User: What is the starting design, and how does it sit on its target?
Target, a bacterial glutaredoxin: MSTQTPEITIYSTAVCPYCVAAKNFLKSKGRTWNEVRIDLDPAEREKMMALTRRTSVPQIFVGEVHVGGYDDMMALHRAGKLEPLFAGQGA
Starting nanobody: QVQLQESGGGLVQAGGSLRLSCAASGSISSDDAMGWYRQAPGKQREFVAISRDEKTYSAGSVKGRFTISRDNAKNTVYLQMNSLEPEDTAVYYCNVFIDHRFYWGQGTQVTVSA

This is the structural model for those sequences.
């Protein structure tokens, strides 16, 4: 049984260069994402901070897994660990 | 491995109250997040409330009506739902967030009739 490809969620703001970088990278991998604008939704900002213990954007989730920010995602990519997460074979 | 068991869902008339419970097996710290999300038919799963570090966080749509509480000694999180409206009808999922990963219960149905 093929597992469903995990959805990707990005917490972002309107002016966020690393959010743009993360989105461009995901687009280059043929992926789409759900975007949560924390500058427009204070409850989502509080949720992001409570879950990640971080105040900065982007924050990236692949399925159930918090990957972290742009640097964290790129580190997983360089280590060859990001592609399994995209395929639903995470952690 | 964490396992979650929800209870307390059911059918209730608008204006009524329900209290959901969720017990977690395994090692849960007060530093880990426990919370509630819900998913109505045809809609995306949405955040309801989270408890972490002796603080609580609620979605704007439920503030003042729903209260999350937690008993760390029992690894149990509760959701007190008051002033229920038909729009609150959904499957309510308990979750925990540990080591950068969500774990989910099977969900409990809450149905609010007019």
């Amino acid at each position: 049984m093929s597992t469903q490809t995990p959805e990707i969620t990005i917490y972002s703001t309107a002016v966020c260069p690393y959010c743009v970088a993360a989105k461009n990278f995901l687009k280059s991998k043929g992926r789409t994402w759900n975007e949560v604008r924390i500058d427009l939704d204070p409850a989502e900002r509080e949720k992001m901070m409570a879950l990640t213990r971080r105040t900065s954007v982007p924050q990236i989730f692949v399925g159930e897994v918090h990957v972290g920010g742009y640097d964290d995602m790129m580190a997983l990519h360089r280590a060859g660990k990001l592609e399994p997460l995209f395929a639903g074979q995470g952690a | 491995q964490v396992q979650l068991q929800e209870s307390g869902g059911g059918l209730v008339q608008a204006g009524g109250s329900l209290r959901l419970s969720c017990a977690a097996s395994g090692s849960i710290s007060s530093d880990d997040a426990m919370g509630w999300y819900r998913q109505a038919p045809g809609k995306q799963r949405e955040f309801v409330a989270i408890s972490r570090d002796e603080k609580t966080y609620s979605a704007g749509s439920v503030k003042g009506r729903f209260t999350i509480s937690r008993d760390n000694a029992k690894n149990t999180v509760y959701l007190q739902m008051n002033s229920l409206e038909p729009e609150d009808t959904a499957v309510y999922y308990c979750n925990v967030f540990i080591d950068h990963r969500f774990y989910w219960g099977q969900g409990t149905q809450v149905t609010v009739s007019a």

Expert: All structures here, and all verdicts on binding, are computed rather than measured. Numbering is sequential along each chain, not by an antibody scheme.

The binder's framework F47 and CDR2 residues I50 and Y57 lie against a target helix carrying E46, K47, A50 and L51. Binder D31, R52 and D53 gather near target R53 in the following loop. CDR3 covers target L51, F61 and H66 and forms backbone hydrogen bonds with E64 and H66, while framework W104 also bonds to E64.

User: What does D32E/F97M/H100N/F102L do in the first round?

Expert: It is predicted to be advantageous and becomes the current lead. In CDR3, M97 keeps target L51 and F61 but leaves H66, and L102 keeps F61 and E64 but leaves L51. N100 retains only its backbone bond to target H66. CDR1 position 32 has no lasting contact either way. Slimmer side chains may let the helix settle closer, since binder Y37 now reaches target K47, and I50 and R52 reach A50. No single edit can take the credit.

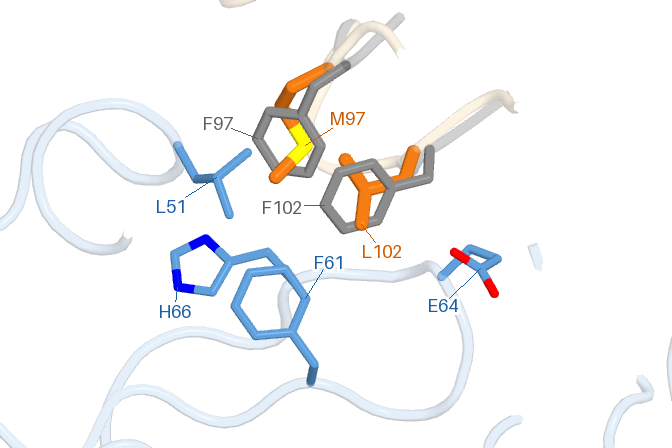
F102L and F97M beside target L51, F61, E64 and H66, with old side chains gray, new ones orange and target residues blue. These views use one predicted model apiece and draw its polar contacts as dashes; the text goes by what most predictions agree on, which may be fewer bonds.

User: What about M97W in CDR3?

Expert: This is a far poorer predicted binder. Methionine rests against target L51 and F61, whereas tryptophan yields no reliable placement. Its rigid double ring is probably too bulky here.

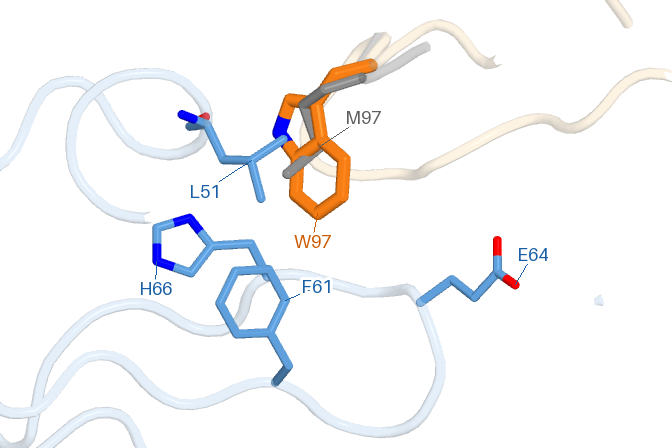
M97W with target L51, F61, E64 and H66.

User: And I50A/R101L?

Expert: The pair is predicted to be severely damaging. Binder I50 spans target K47, A50 and L51, but alanine only grazes A50, probably leaving a gap. In CDR3, L101 stays by target E64 and trades A91 for V65, giving up a positive charge beside that glutamate.

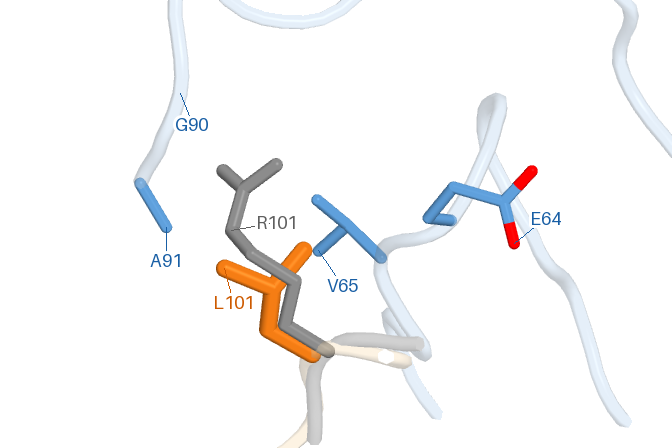
R101L with target E64, V65, G90 and A91.

User: How does D31I/N100W fare?

Expert: It is a much poorer predicted binder, with no dependable pose. In the current lead, CDR1 D31 touches target R53 and N100 bonds to the H66 backbone. Either lost charge or added bulk could be responsible.

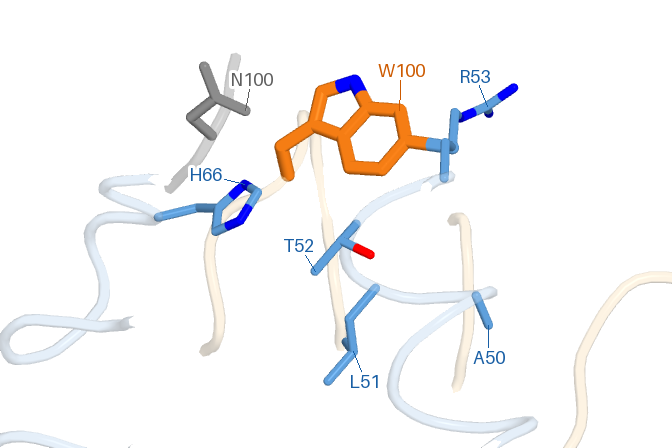
N100W with target residues including R53 and H66.

User: What happens with I50T?

Expert: It is predicted to be severely damaging. Like alanine, threonine merely brushes target A50 and loses K47 and L51. This edit comes alone, so it suggests that the helix needs a larger, nonpolar side chain here.

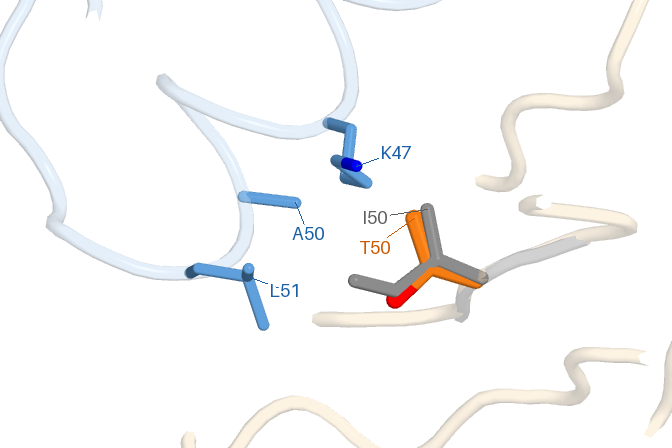
I50T with target K47, A50 and L51.

User: And R52I/L102H?

Expert: The result is a far poorer predicted binder that cannot be placed reliably. Isoleucine cannot reproduce R52's side-chain hydrogen bond to the target A50 backbone, and histidine brings polarity where L102 meets target F61. Either could matter.

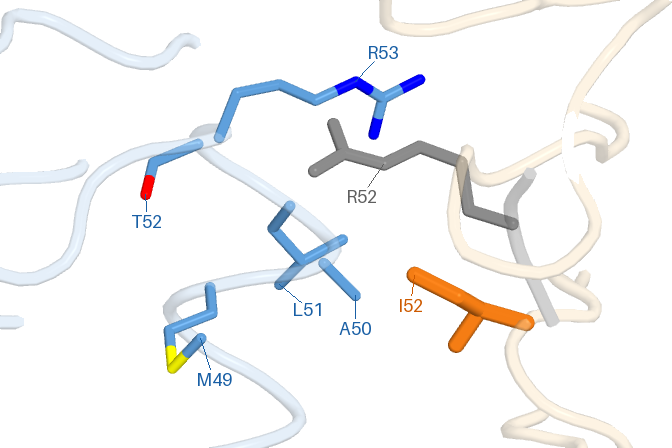
R52I with the target stretch from M49 to R53.

User: What comes of D31Y/I50M/S58W/N100Q?

Expert: This set is predicted to be damaging. Y31 gains a backbone bond with target R53, and Q100 engages H66 more fully. However, M50 and binder Y37 both lose target K47, and W58 in CDR2 gives up serine's faint touch on A43. The losses along the helix may outweigh the gains.

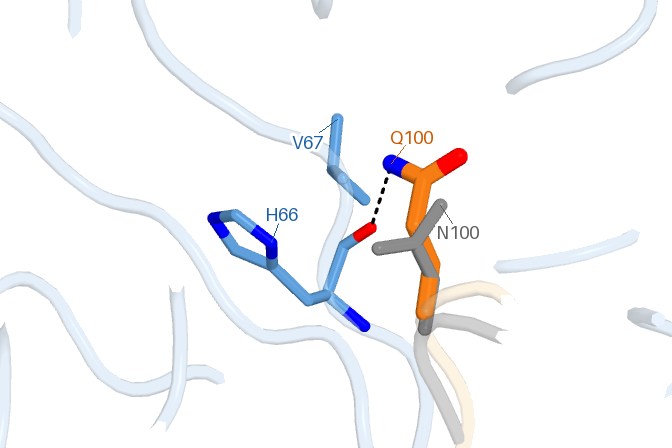
N100Q with target H66 and V67.

User: What about D31E/R52M/Y57R/L102H?

Expert: It is a much poorer predicted binder, without a trustworthy pose. The edits remove R52's hydrogen-bonding group and the Y57 ring lying over target E46 and A50, and also alter residues facing target R53 and F61. Their effects cannot be separated.

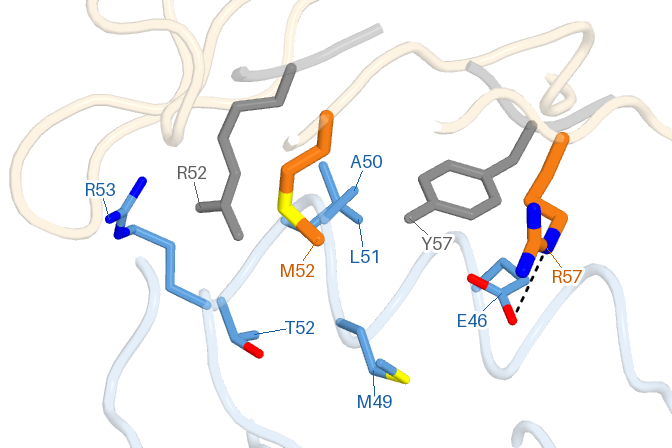
R52M and Y57R with target E46 and M49 through R53.

User: How about R52K/A59L, both in CDR2?

Expert: The pair is predicted to be damaging. Lysine still touches target A50 but loses the bond to its backbone, while remaining near the like-charged R53. L59 loses a light touch on target A43. Positive charge alone seems not to replace arginine.

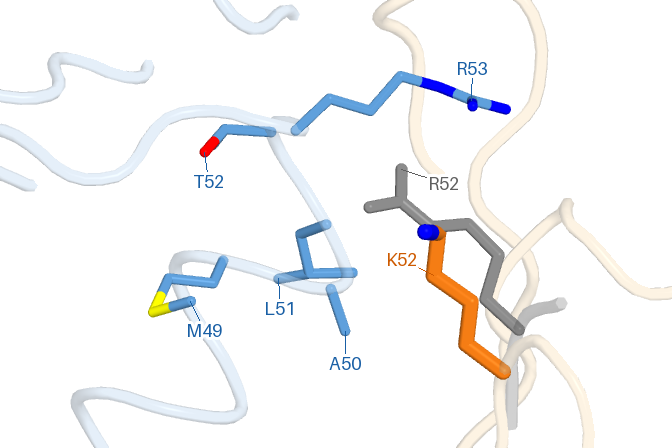
R52K with target M49 through R53.

User: And I50L/R101V?

Expert: This gives a poorer predicted binder. Leucine keeps target A50 and L51 but misses K47, as methionine does, so shape may matter as well as hydrophobicity. V101 hardly reaches target E64, and binder R52 no longer rests against A50.

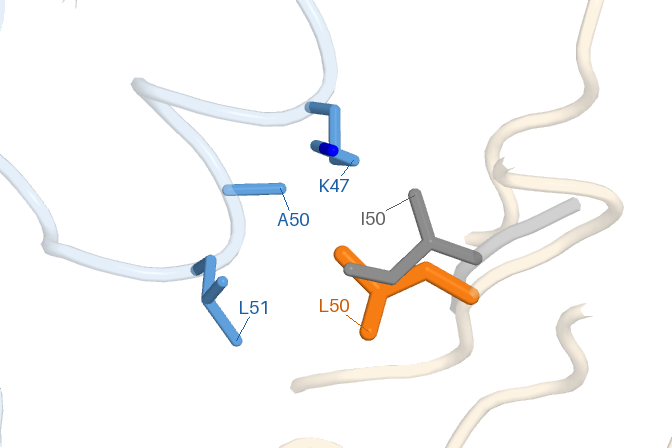
I50L with target K47, A50 and L51.

User: What does R52Q do?

Expert: On its own, it is predicted to be severely damaging, and no convincing pose remains. Arginine bonds to the target A50 backbone and leans against A50 and R53. Glutamine can also donate hydrogen bonds, but its geometry may not suit this helix end.

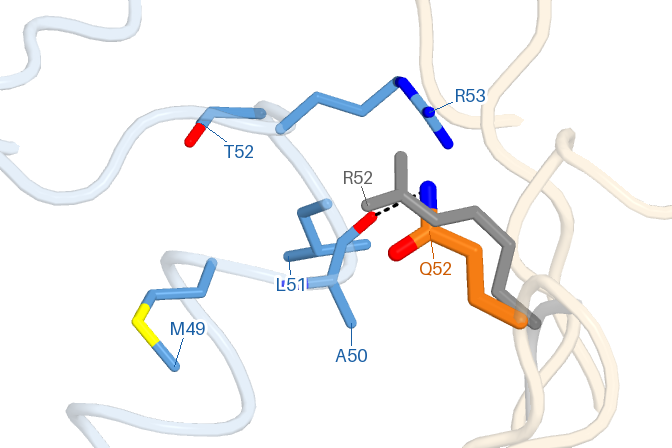
R52Q with target M49 through R53.

User: What about I50V/Y57F/N100V/R101K?

Expert: Together they make a far poorer predicted binder, with an uncertain placement. The edited residues face the target helix, H66 and E64. Shortening I50 fits the earlier pattern, but no edit is isolated.

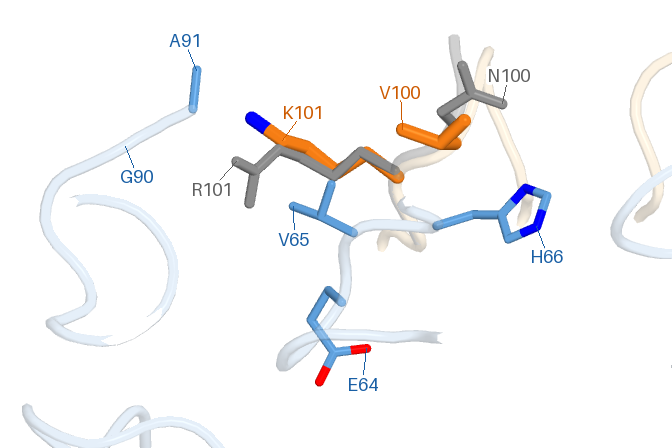
R101K and N100V, laid onto the earlier design's pose, with target E64, V65, H66, G90 and A91.

User: And A33Y/I50E?

Expert: This is predicted to be severely damaging, and no reliable pose emerges. CDR1 A33 only skims target A50 and L51, so tyrosine may crowd them, while glutamate brings charge onto the same nonpolar patch.

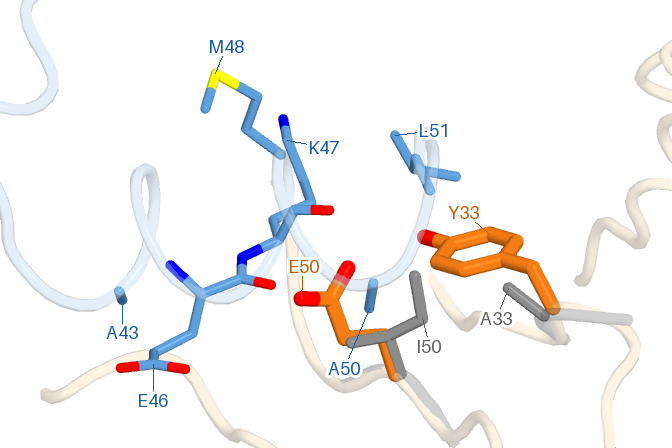
I50E and A33Y, laid onto the earlier design's pose, with target residues including K47, A50 and L51.

User: How does R52T/D53R/Y57L/N100Q turn out?

Expert: It is a much poorer predicted binder, lacking a credible pose. R52 and the Y57 ring are removed from the target helix, and binder position 53 turns positive near target R53. Q100, facing target H66, is compatible with a pose in an earlier round, so the CDR2 edits are likelier causes.

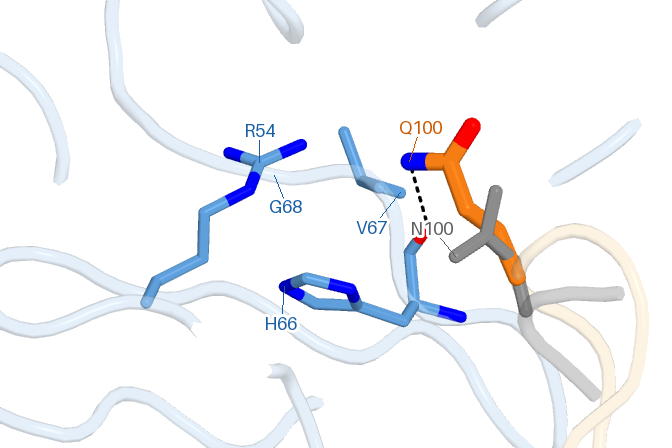
N100Q with target R54, H66, V67 and G68.

User: What about R52N/Y57L?

Expert: The pair is predicted to be damaging. N52 keeps the bond to the target A50 backbone but no longer nestles against A50 and R53, and L57 touches only E46. Binder E54 and K55 gain salt bridges to target R53 and E46, yet Y37 and I50 lose K47. The hydrogen bond alone seems insufficient.

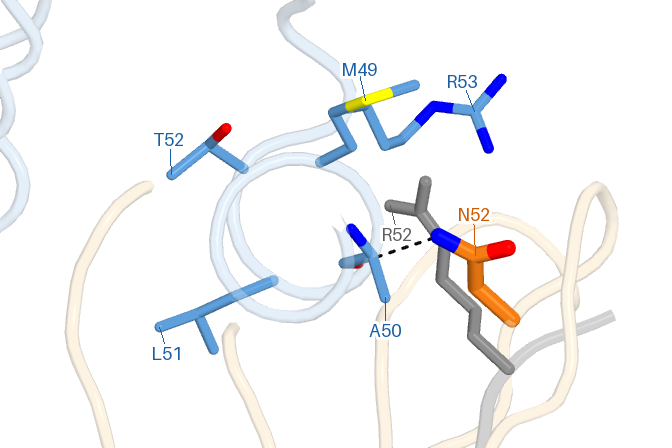
R52N with target M49 through R53.

User: And A33V/D53I?

Expert: This is a poorer predicted binder. Valine presses against target A50 and L51, but binder I50 loses both and R52 loses its hydrogen bond, as if pushed away. Isoleucine also drops aspartate's faint contact with target R53.

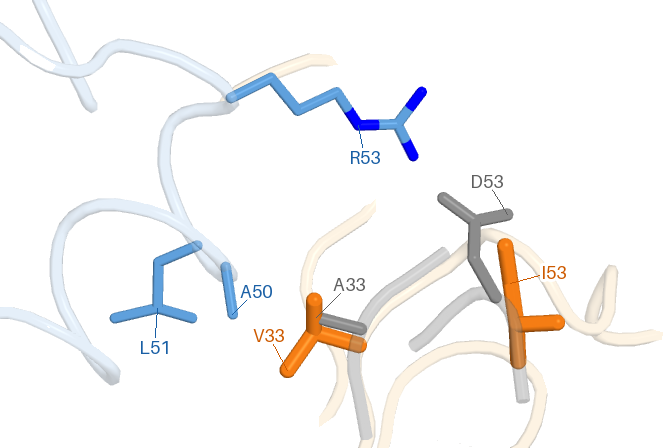
A33V and D53I with target A50, L51 and R53.

User: What does A59P/N100R do?

Expert: It gives a better predicted binder, which becomes the current lead. R100 keeps the main-chain pairing with target H66, lies against that residue and adds hydrogen bonds to the H66 and V67 backbone, despite the nearby positive R54. P59, like alanine, only grazes target A43, and binder A33 now meets L51. The new bonds are a plausible cause, though proline may help by stiffening CDR2.

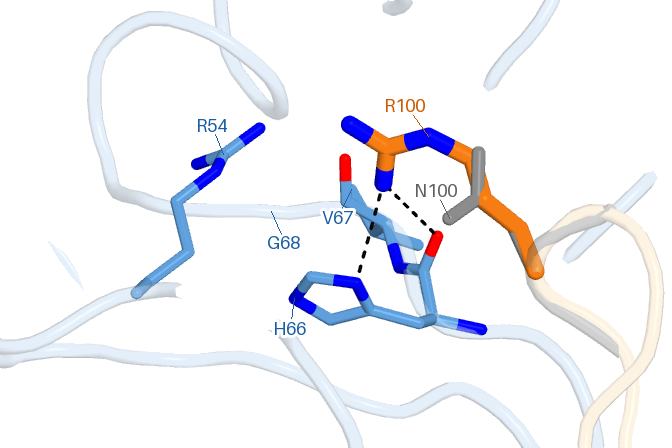
N100R with target R54, H66, V67 and G68.

User: And Y57T?

Expert: It is predicted to be advantageous and is carried forward. In the current lead, tyrosine touches only target E46, whereas threonine contacts both A43 and E46. The compact side chain probably fits more closely against this part of the helix.

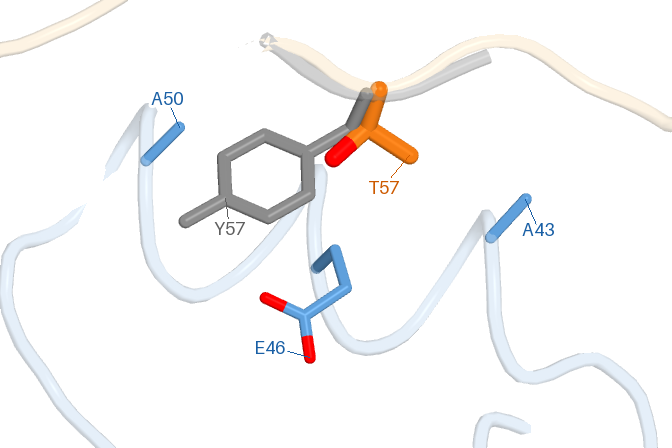
Y57T with target A43, E46 and A50.

User: Which design is best overall?

Expert: The one carrying D32E/Y57T/A59P/F97M/H100R/F102L. It is a far better predicted binder than the start, and its interface is modelled with confidence.
Final sequence: QVQLQESGGGLVQAGGSLRLSCAASGSISSDEAMGWYRQAPGKQREFVAISRDEKTTSPGSVKGRFTISRDNAKNTVYLQMNSLEPEDTAVYYCNVMIDRRLYWGQGTQVTVSA

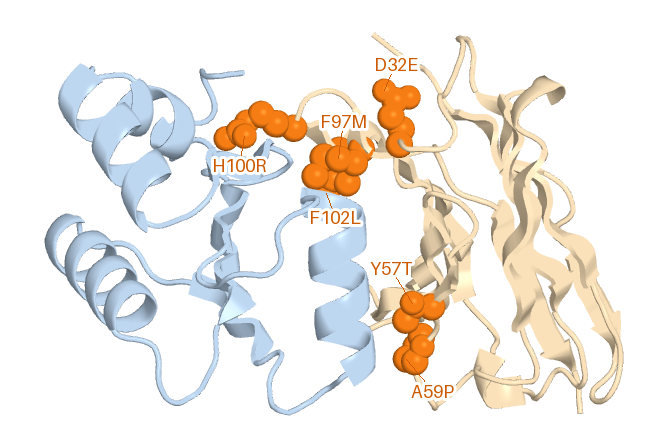
The final complex, with the target pale blue, the binder pale orange and side chains that differ from the start as orange spheres.

User: So what does this target want from a binder?

Expert: Along the target helix, the predictions favor isoleucine at binder position 50, covering K47, A50 and L51, with a small A33 beside it. They favor arginine at 52, combining close contact with a bond to the A50 backbone, and compact threonine at 57. In the final model, binder D31 and K55 add salt bridges to target R53 and E46.

In CDR3, they favor flexible, nonpolar M97 against target L51 and F61, and backbone pairing from R100 and L102 to H66 and E64, supported by framework W104. Arginine at 100 also reaches the target V67 backbone, though the edits at 100 and 102 are only tested in combinations.

The clearest things to avoid are tryptophan at 97, a small or polar residue at 50, and replacing R52. Designs with a larger residue at 33 are also poorer predicted binders, and new contacts do not appear to compensate for loosening the hold of I50 and R52 on the helix.